A nanobody against a DUF2188 domain

The target is a DUF2188 domain-containing protein from Ectothiorhodospiraceae, and the sequence used may be one domain of it.

Target sequence: MQARRRPFPCPVIELVQHRMGWEISYYDAHGHVKHLASAKSEPGALRVARQVAELYGYQGEVIIRSATGTYKIRI

Starting nanobody (VHH), 122 residues: QVQLVESGGGVVQAGGSLRLSCAASGSNVRIVVMAWYRQAPGNVRRLVAAINGRGTTTNYEDSVRGRFTISRDNAENTVSLQMNSLKPEDTAIYYCNVDWKRGPSSPLEDSWGQGTQVTVSS

A model of the two together, with the target as the first chain:
């Protein structure tokens, strides 16, 4: 499996699982990334993603890159 | 185009308090998010707290929730971080970060402060 992420339309919020938890990032319409938060669990990461969406006025789906796969959800 | 001036760092004993302040200056800009990040030696820079431009939404790293409070003074475009119950693991360089726009349809841009050292001794 390639480790490189696929391109995605921006703006977008991305949640990435790593060994010790989750990282939450916001990409603006020009692809500029802000690494805004971390969380210890997926439910925690989703809660933080809702706060990040509110901070930036974001209303789209979030991308979730978990250990078991990549998917999108509306939050 | 947004310049940031940070203040308030220093050395304090564990259990003590510090208040960081960051004043943002610039004309004809809309401030979207103001935030504090920190970086300890050997680690990546991580978000500590953020507040939106209207002051209605905040976000905190779990390790500081309940101990740190981010607040904003709209009249002076100043963001502050009140840090209570400080622990040695809070030792880091703290950076002010501001996301801003020139106009409603303009791209987001950001500015960073130079950083201020916070050292918590046991």

Numbering runs sequentially along each chain, without an antibody scheme. The target's site spans a helical face (Val52, Glu54, Leu55, Tyr56), strand residues (Glu23, Asp28, Lys34 to Ser38) and His30 in a loop. The starting binder meets the helix with Val33, Asn52 and Thr57, and surrounds the target's Lys34 with Asn97, Asp99 and Asp110. Its framework contributes Arg46, salt-bridged to the target's Glu23, and Leu47, resting on the target's Leu36 and Ala37. All structures and binding effects here are computed, and none has been tested by experiment.

Round 1. With N97P and P107R in CDR3, the modelled interface deteriorates sharply from the start. In the starting binder, Asn97 hydrogen-bonds to the target's Lys34 and Pro107 leans on its His30. The variant cannot be placed reliably. Proline cannot make that side-chain bond, and moving a proline may also reshape the loop.

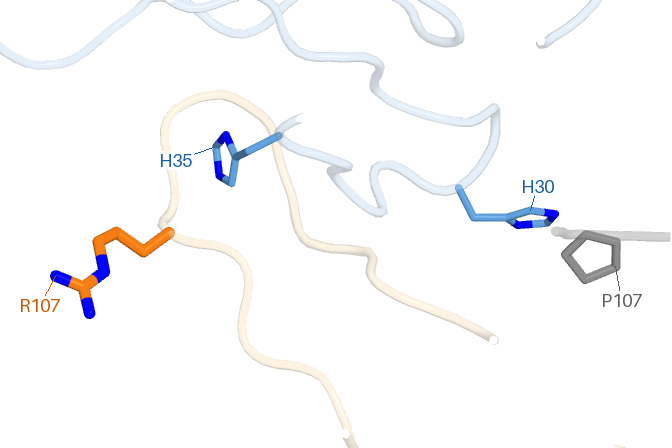
P107R laid onto the earlier pose near target His30 and His35, with the old side chain gray, the new one orange and target residues blue. Only one of the repeated predictions is pictured each time, with dashes for its possible hydrogen bonds; a bond that most other predictions lack is treated as absent in the text.

Round 2. N97Y, P107R and D110L make the modelled interface deteriorate badly, with no dependable pose. Besides altering the same two CDR3 positions, this variant replaces Asp110, a salt-bridge partner of the target's Lys34, with a hydrophobic residue. The lysine may be left short of polar partners.

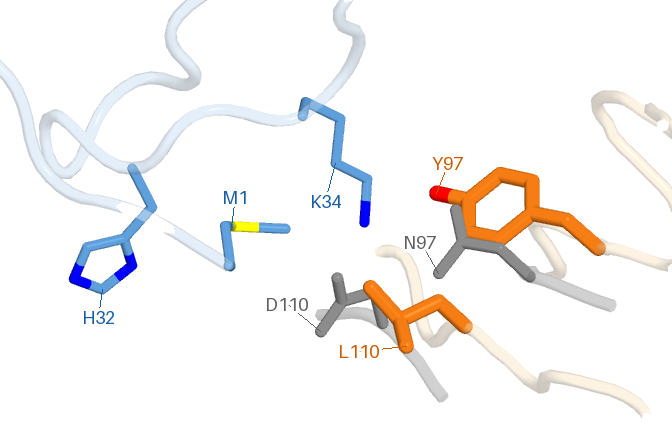
D110L and N97Y with target Met1, His32 and Lys34.

Round 3. The modelled interface improves with N59S in CDR2 and D99A in CDR3. Asn59 only skims the target's strand and helix, and serine makes no lasting contact. Ala99 gives up the salt bridge to the target's Lys34 and the hydrogen bond to its Tyr56, and the binder's Asn97 loses its bond too. These losses do not explain the gain. Both mutations enter the running best.

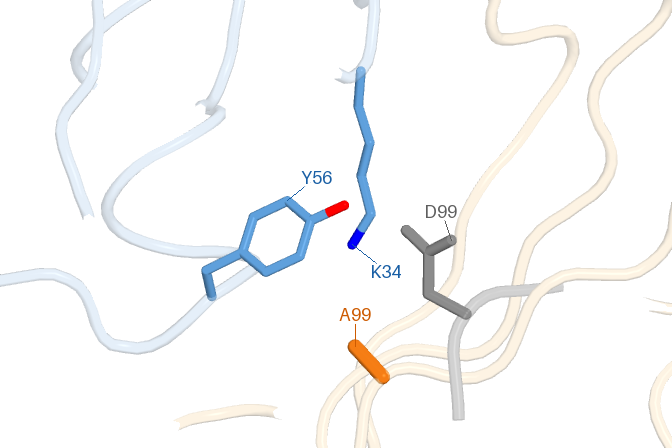
D99A with target Lys34 and Tyr56.

Round 4. Under V33W in CDR1 and N97Y in CDR3, the modelled interface deteriorates severely. Val33 nestles against the target's Leu55 and Tyr56, while Asn97 now only grazes its Lys34. The variant finds no credible pose, perhaps because two aromatic rings overfill the space.

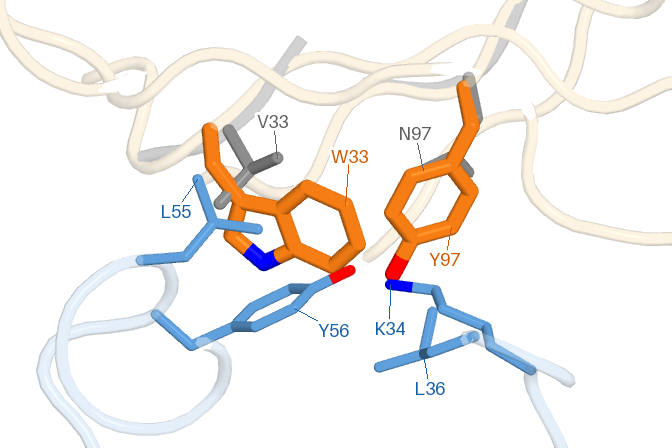
V33W and N97Y laid onto the earlier pose, with target Lys34, Leu36, Leu55 and Tyr56.

Round 5. I51N and T57L, both in CDR2, improve the modelled interface. Leu57 drops threonine's hydrogen bond to the target's Glu54 but still lies against Glu54 and Leu55, where a larger nonpolar side chain plausibly fits well. Position 51 remains peripheral. The binder's Asn52 gains a hydrogen bond to the backbone of target Leu55, while its Val32 leaves target Tyr56. Both mutations are carried forward.

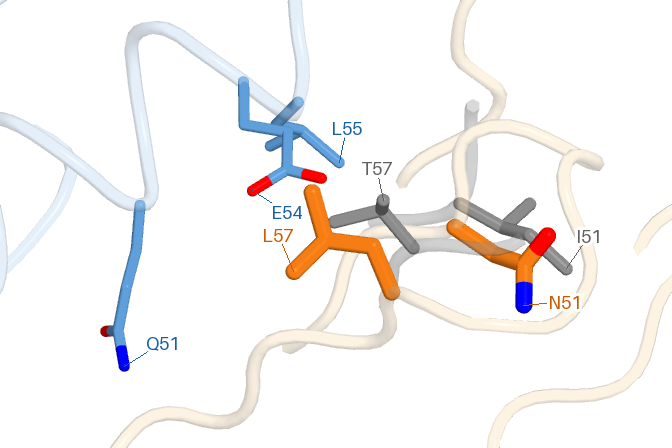
T57L and I51N with target Gln51, Glu54 and Leu55.

Round 6. Reverting two CDR2 positions with N51I and S59N leaves the modelled interface essentially unchanged. Both restored residues merely brush the target's helix. The binder's Val32 regains target Tyr56, but its Tyr37 and Ala50 lose packing and Asn52 loses its bond to the target backbone. The running best stands. Since this variant keeps Leu57 and holds level, leucine is the likelier source of the previous gain.

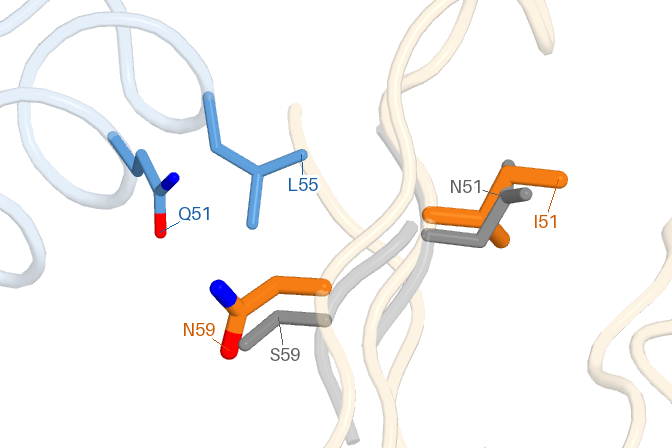
S59N and N51I with target Gln51 and Leu55.

Round 7. The modelled interface deteriorates with L108F and E109H in CDR3. Leu108 sits against the target's Tyr56, which phenylalanine hardly reaches despite its size. His109 loses the hydrogen bond that glutamate makes to the target's His30. Either loss could account for the result, and neither mutation is kept.

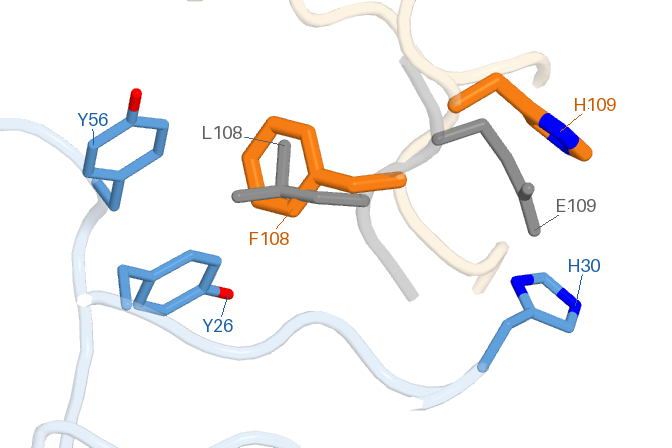
L108F and E109H with target Tyr26, His30 and Tyr56.

Round 8. A50P in CDR2 and L108M in CDR3 cause the modelled interface to deteriorate steeply, leaving the pose uncertain. Ala50 and Leu108 rest on the target's Leu55 and Tyr56, respectively. Methionine is a mild substitution, so suspicion falls more on proline, which could distort the strand entering CDR2.

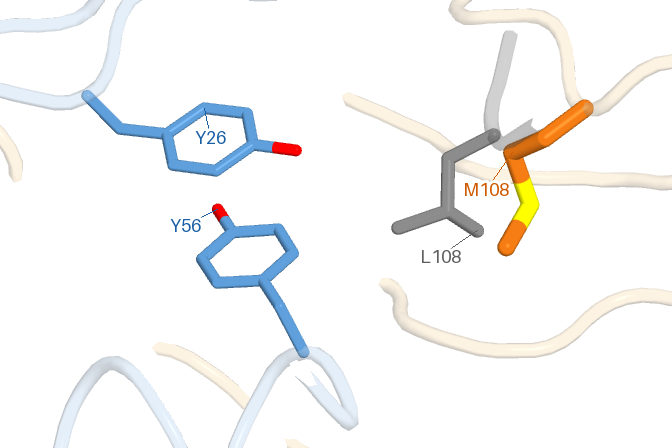
L108M laid onto the earlier pose, with target Tyr26 and Tyr56.

Round 9. After A99D and S105Y in CDR3, the modelled interface deteriorates greatly and no reliable pose emerges. Ala99 lightly touches the target's Lys34 and Tyr56, and Ser105 has no persistent contact. The starting design accommodates Asp99, so Tyr105 may be disturbing the loop, though the old contacts offer no explanation.

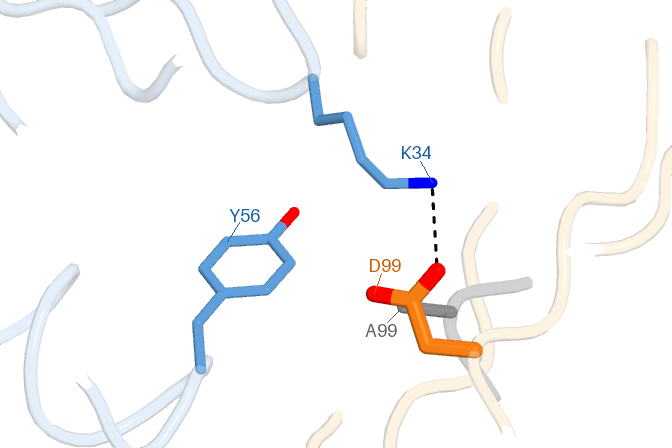
A99D with target Lys34 and Tyr56.

Round 10. Combining L57K in CDR2 with A99I and E109D in CDR3 makes the modelled interface deteriorate drastically. Lysine might be expected to pair with the target's Glu54, yet the variant has no settled pose. Leucine's packing on the helix is at stake, isoleucine adds bulk near the target's Lys34, and the shorter Asp109 may fall short of its His30.

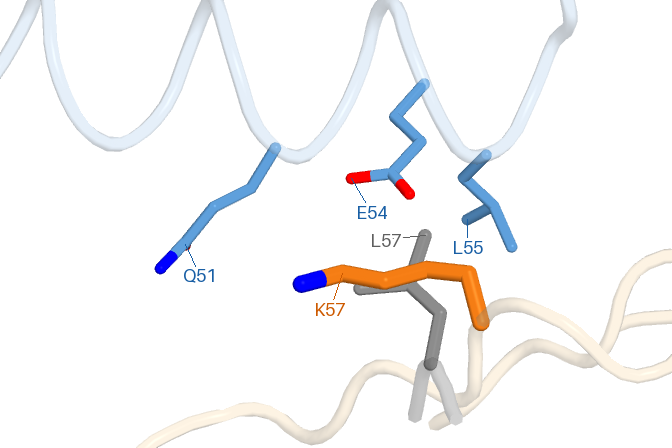
L57K with target Gln51, Glu54 and Leu55.

Round 11. With V32R in CDR1, plus N51I and S59N, the modelled interface holds about level. Val32 has no stable contact, whereas arginine lies along the target's Tyr56 and hydrogen-bonds to its backbone. Positions 51 and 59 stay marginal, while the binder's Asn52 loses its hold on target Leu55 and its Tyr37 slips off target Leu36. Only Arg32 separates this variant from round 6, so it brings no clear gain here. The running best is retained.

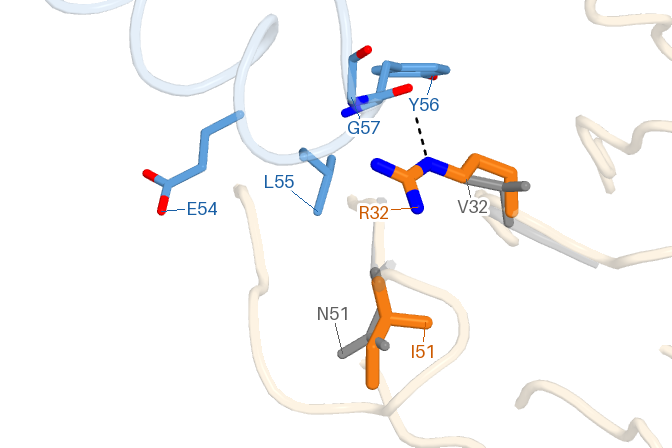
V32R and N51I with target Glu54, Leu55, Tyr56 and Gly57.

Round 12. V32R, N51I and A99D together improve the modelled interface and give a new running best. Arg32 again bonds to the backbone of the target's Tyr56, and Ile51 stays peripheral. Asp99 only grazes that tyrosine, without recovering its original salt bridge. The binder loses Tyr37's packing and Asn52's bond to the target backbone. Compared with round 11, this variant has Ser59 and Asp99, so the benefit may depend on the combination.

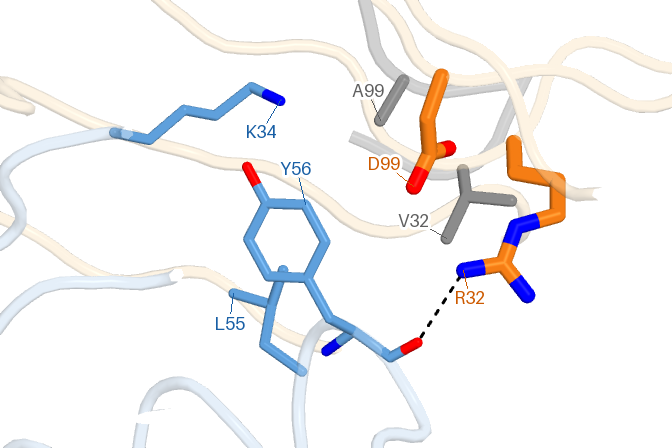
A99D and V32R with target Lys34, Leu55 and Tyr56.

Round 13. The modelled interface deteriorates sharply with L57G in CDR2 and N97I in CDR3, and the pose becomes unreliable. Glycine removes the side chain covering the target's Glu54 and Leu55. Isoleucine replaces a polar residue at the edge of its Lys34 with a branched hydrophobic one. Both could contribute.

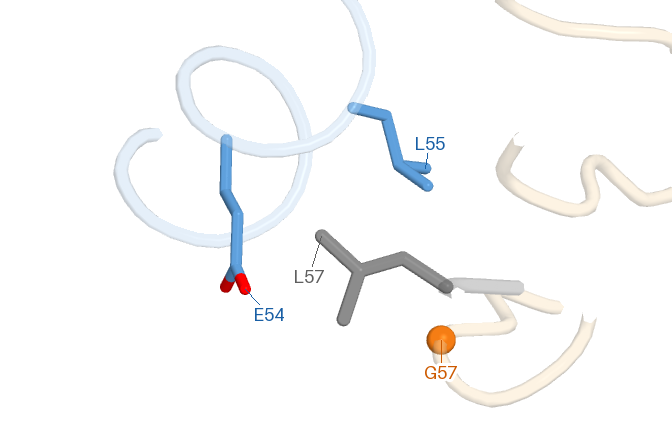
L57G with target Glu54 and Leu55.

Round 14. N52S and S59A in CDR2, with D110F in CDR3, make the modelled interface deteriorate heavily. Asn52 contacts the target's Leu55, and Ser59 skims the helix. Asp110 sits near the like-charged target Asp28 but salt-bridges to Lys34. Phenylalanine would remove repulsion and attraction alike, and the lack of a convincing pose suggests a poor trade, although the CDR2 changes may share responsibility.

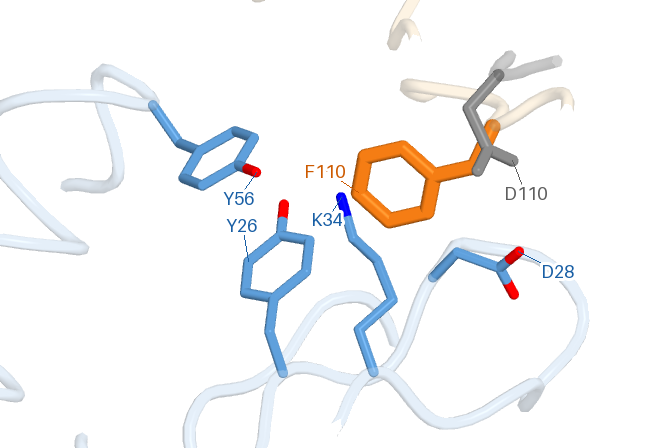
D110F with target Tyr26, Asp28, Lys34 and Tyr56.

Round 15. With A35F in CDR1 and D110K in CDR3, the modelled interface again deteriorates severely, and no pose is trustworthy. Lys110 could complement the target's Asp28, but it would face Lys34 with a like charge. Ala35 just reaches the target's Tyr56 and may have no room to grow into a ring.

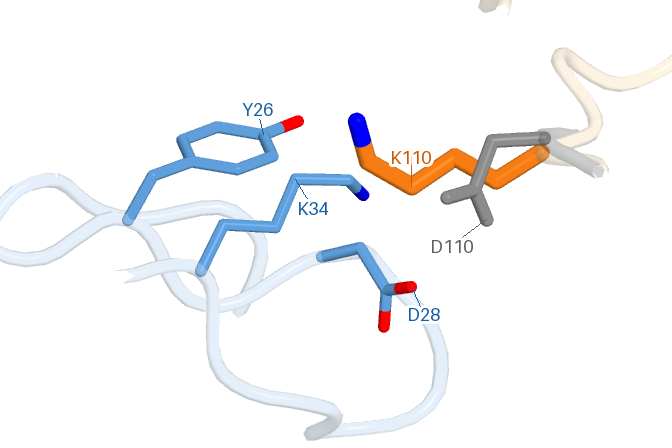
D110K laid onto the earlier pose, with target Tyr26, Asp28 and Lys34.

Round 16. V33L in CDR1 and I51M in CDR2 lead the modelled interface to deteriorate greatly. Although both preserve hydrophobic character, the binder cannot be positioned with confidence. Ile51 hardly meets the target and has tolerated asparagine, so the likelier cause is disturbing valine's fit against the target's Leu55 and Tyr56.

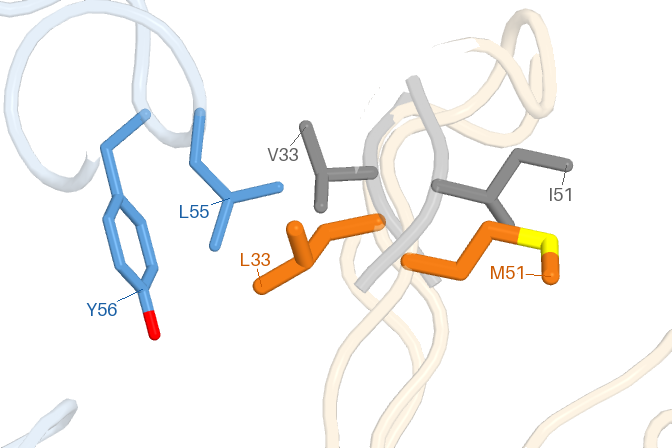
V33L and I51M with target Leu55 and Tyr56.

Round 17. The modelled interface deteriorates drastically under V33M, A50W and N97W, one in each CDR. Val33 and Ala50 both sit against the target's Leu55, with Asn97 near its Lys34. All three replacements are larger, and crowding is a reasonable guess for the absence of a firm pose.

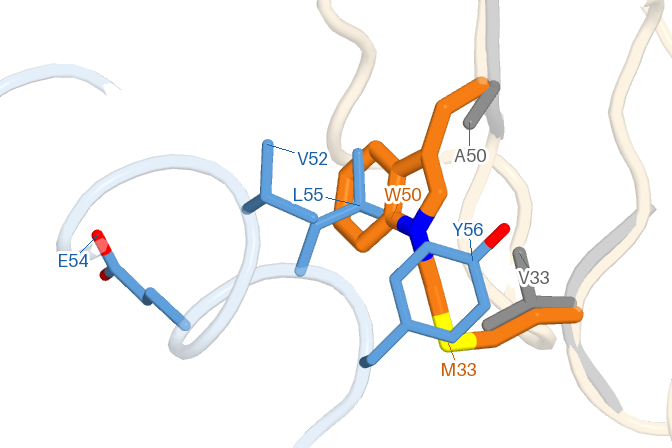
V33M and A50W laid onto the earlier pose, with target Val52, Glu54, Leu55 and Tyr56.

Round 18. S59Y in CDR2, with L108R and D110Q in CDR3, leaves the modelled interface about the same. Tyr59 turns a glancing contact into packing against the target's Val48 and Val52. Arg108 bonds to the backbone of target Tyr56 and Gly57, where leucine by now has no steady contact. Gln110 trades the salt bridge for hydrogen bonds to target Asp28 and Lys34, and the binder's Asp99 settles against target Tyr56. The added contacts bring no net gain, so the running best stays.

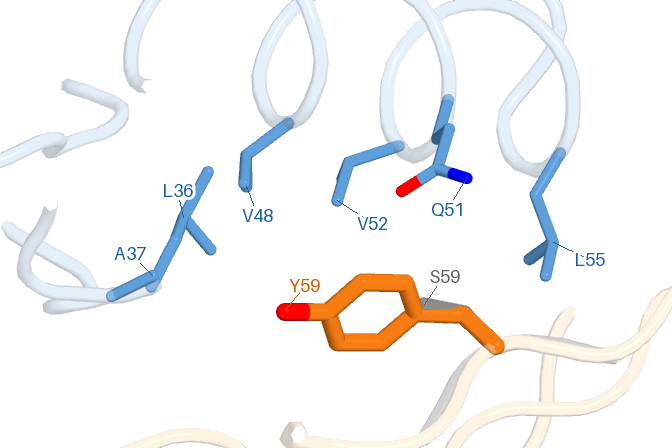
S59Y with target Leu36, Ala37, Val48, Gln51, Val52 and Leu55.

Round 19. A35Q in CDR1 and D99G in CDR3 make the modelled interface deteriorate steeply, with no dependable pose. Both original residues only brush the target's Tyr56, so lost contacts explain little. Glutamine may crowd the site, or glycine may loosen CDR3.

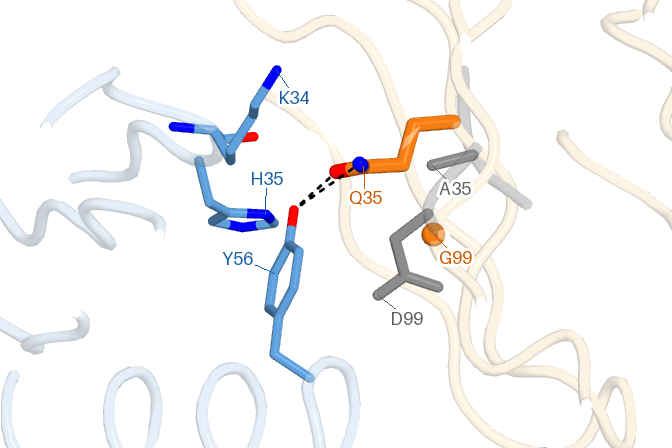
A35Q and D99G with target Lys34, His35 and Tyr56.

The best design overall comes from round 12. Its modelled interface is confidently predicted and greatly improves on the start. Because positions 51 and 99 have reverted, it differs only by V32R, T57L and N59S.

Final sequence: QVQLVESGGGVVQAGGSLRLSCAASGSNVRIRVMAWYRQAPGNVRRLVAAINGRGTLTSYEDSVRGRFTISRDNAENTVSLQMNSLKPEDTAIYYCNVDWKRGPSSPLEDSWGQGTQVTVSS

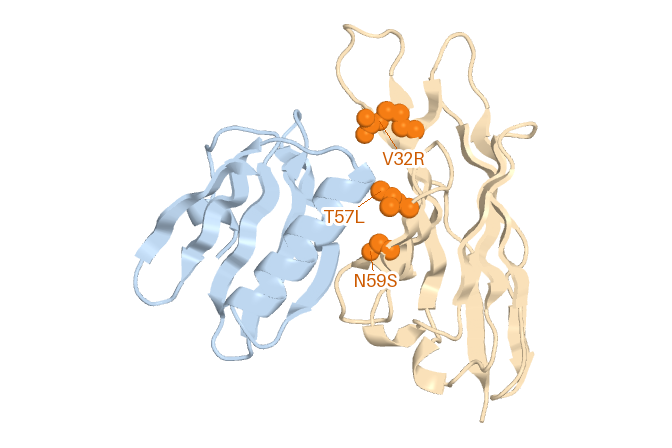
The whole final complex, with the target pale blue, the binder pale orange and side chains that differ from the start as orange spheres.

The predictions favor close, mostly nonpolar coverage of the target's Leu55 and Tyr56, supplied by a compact Val33, a small Ala50, Asn52 and a leucine at binder position 57. Arg32 adds a bond to the target backbone, although its benefit appears only in combination. Binder position 59 accepts serine, asparagine or tyrosine.

Around the target's Lys34, the models favor an acidic or neutral polar residue at binder position 110, aspartate or glutamine, with Tyr37 and Trp112 packed alongside the lysine. The binder's Glu109 hydrogen-bonds to target His30. The framework also carries the interface: Arg46 pairs with target Glu23, Val44 rests on target His35, and Leu47 makes a backbone bond to that histidine while covering target Leu36.

The predictions argue against enlarging binder positions 33 or 35, placing proline or tryptophan at 50, replacing Asn97 with proline or bulky hydrophobic residues, using glycine or lysine at 57, and putting a hydrophobic or positive side chain at 110. Each of these is tried only alongside other mutations, so the individual cautions remain inferences.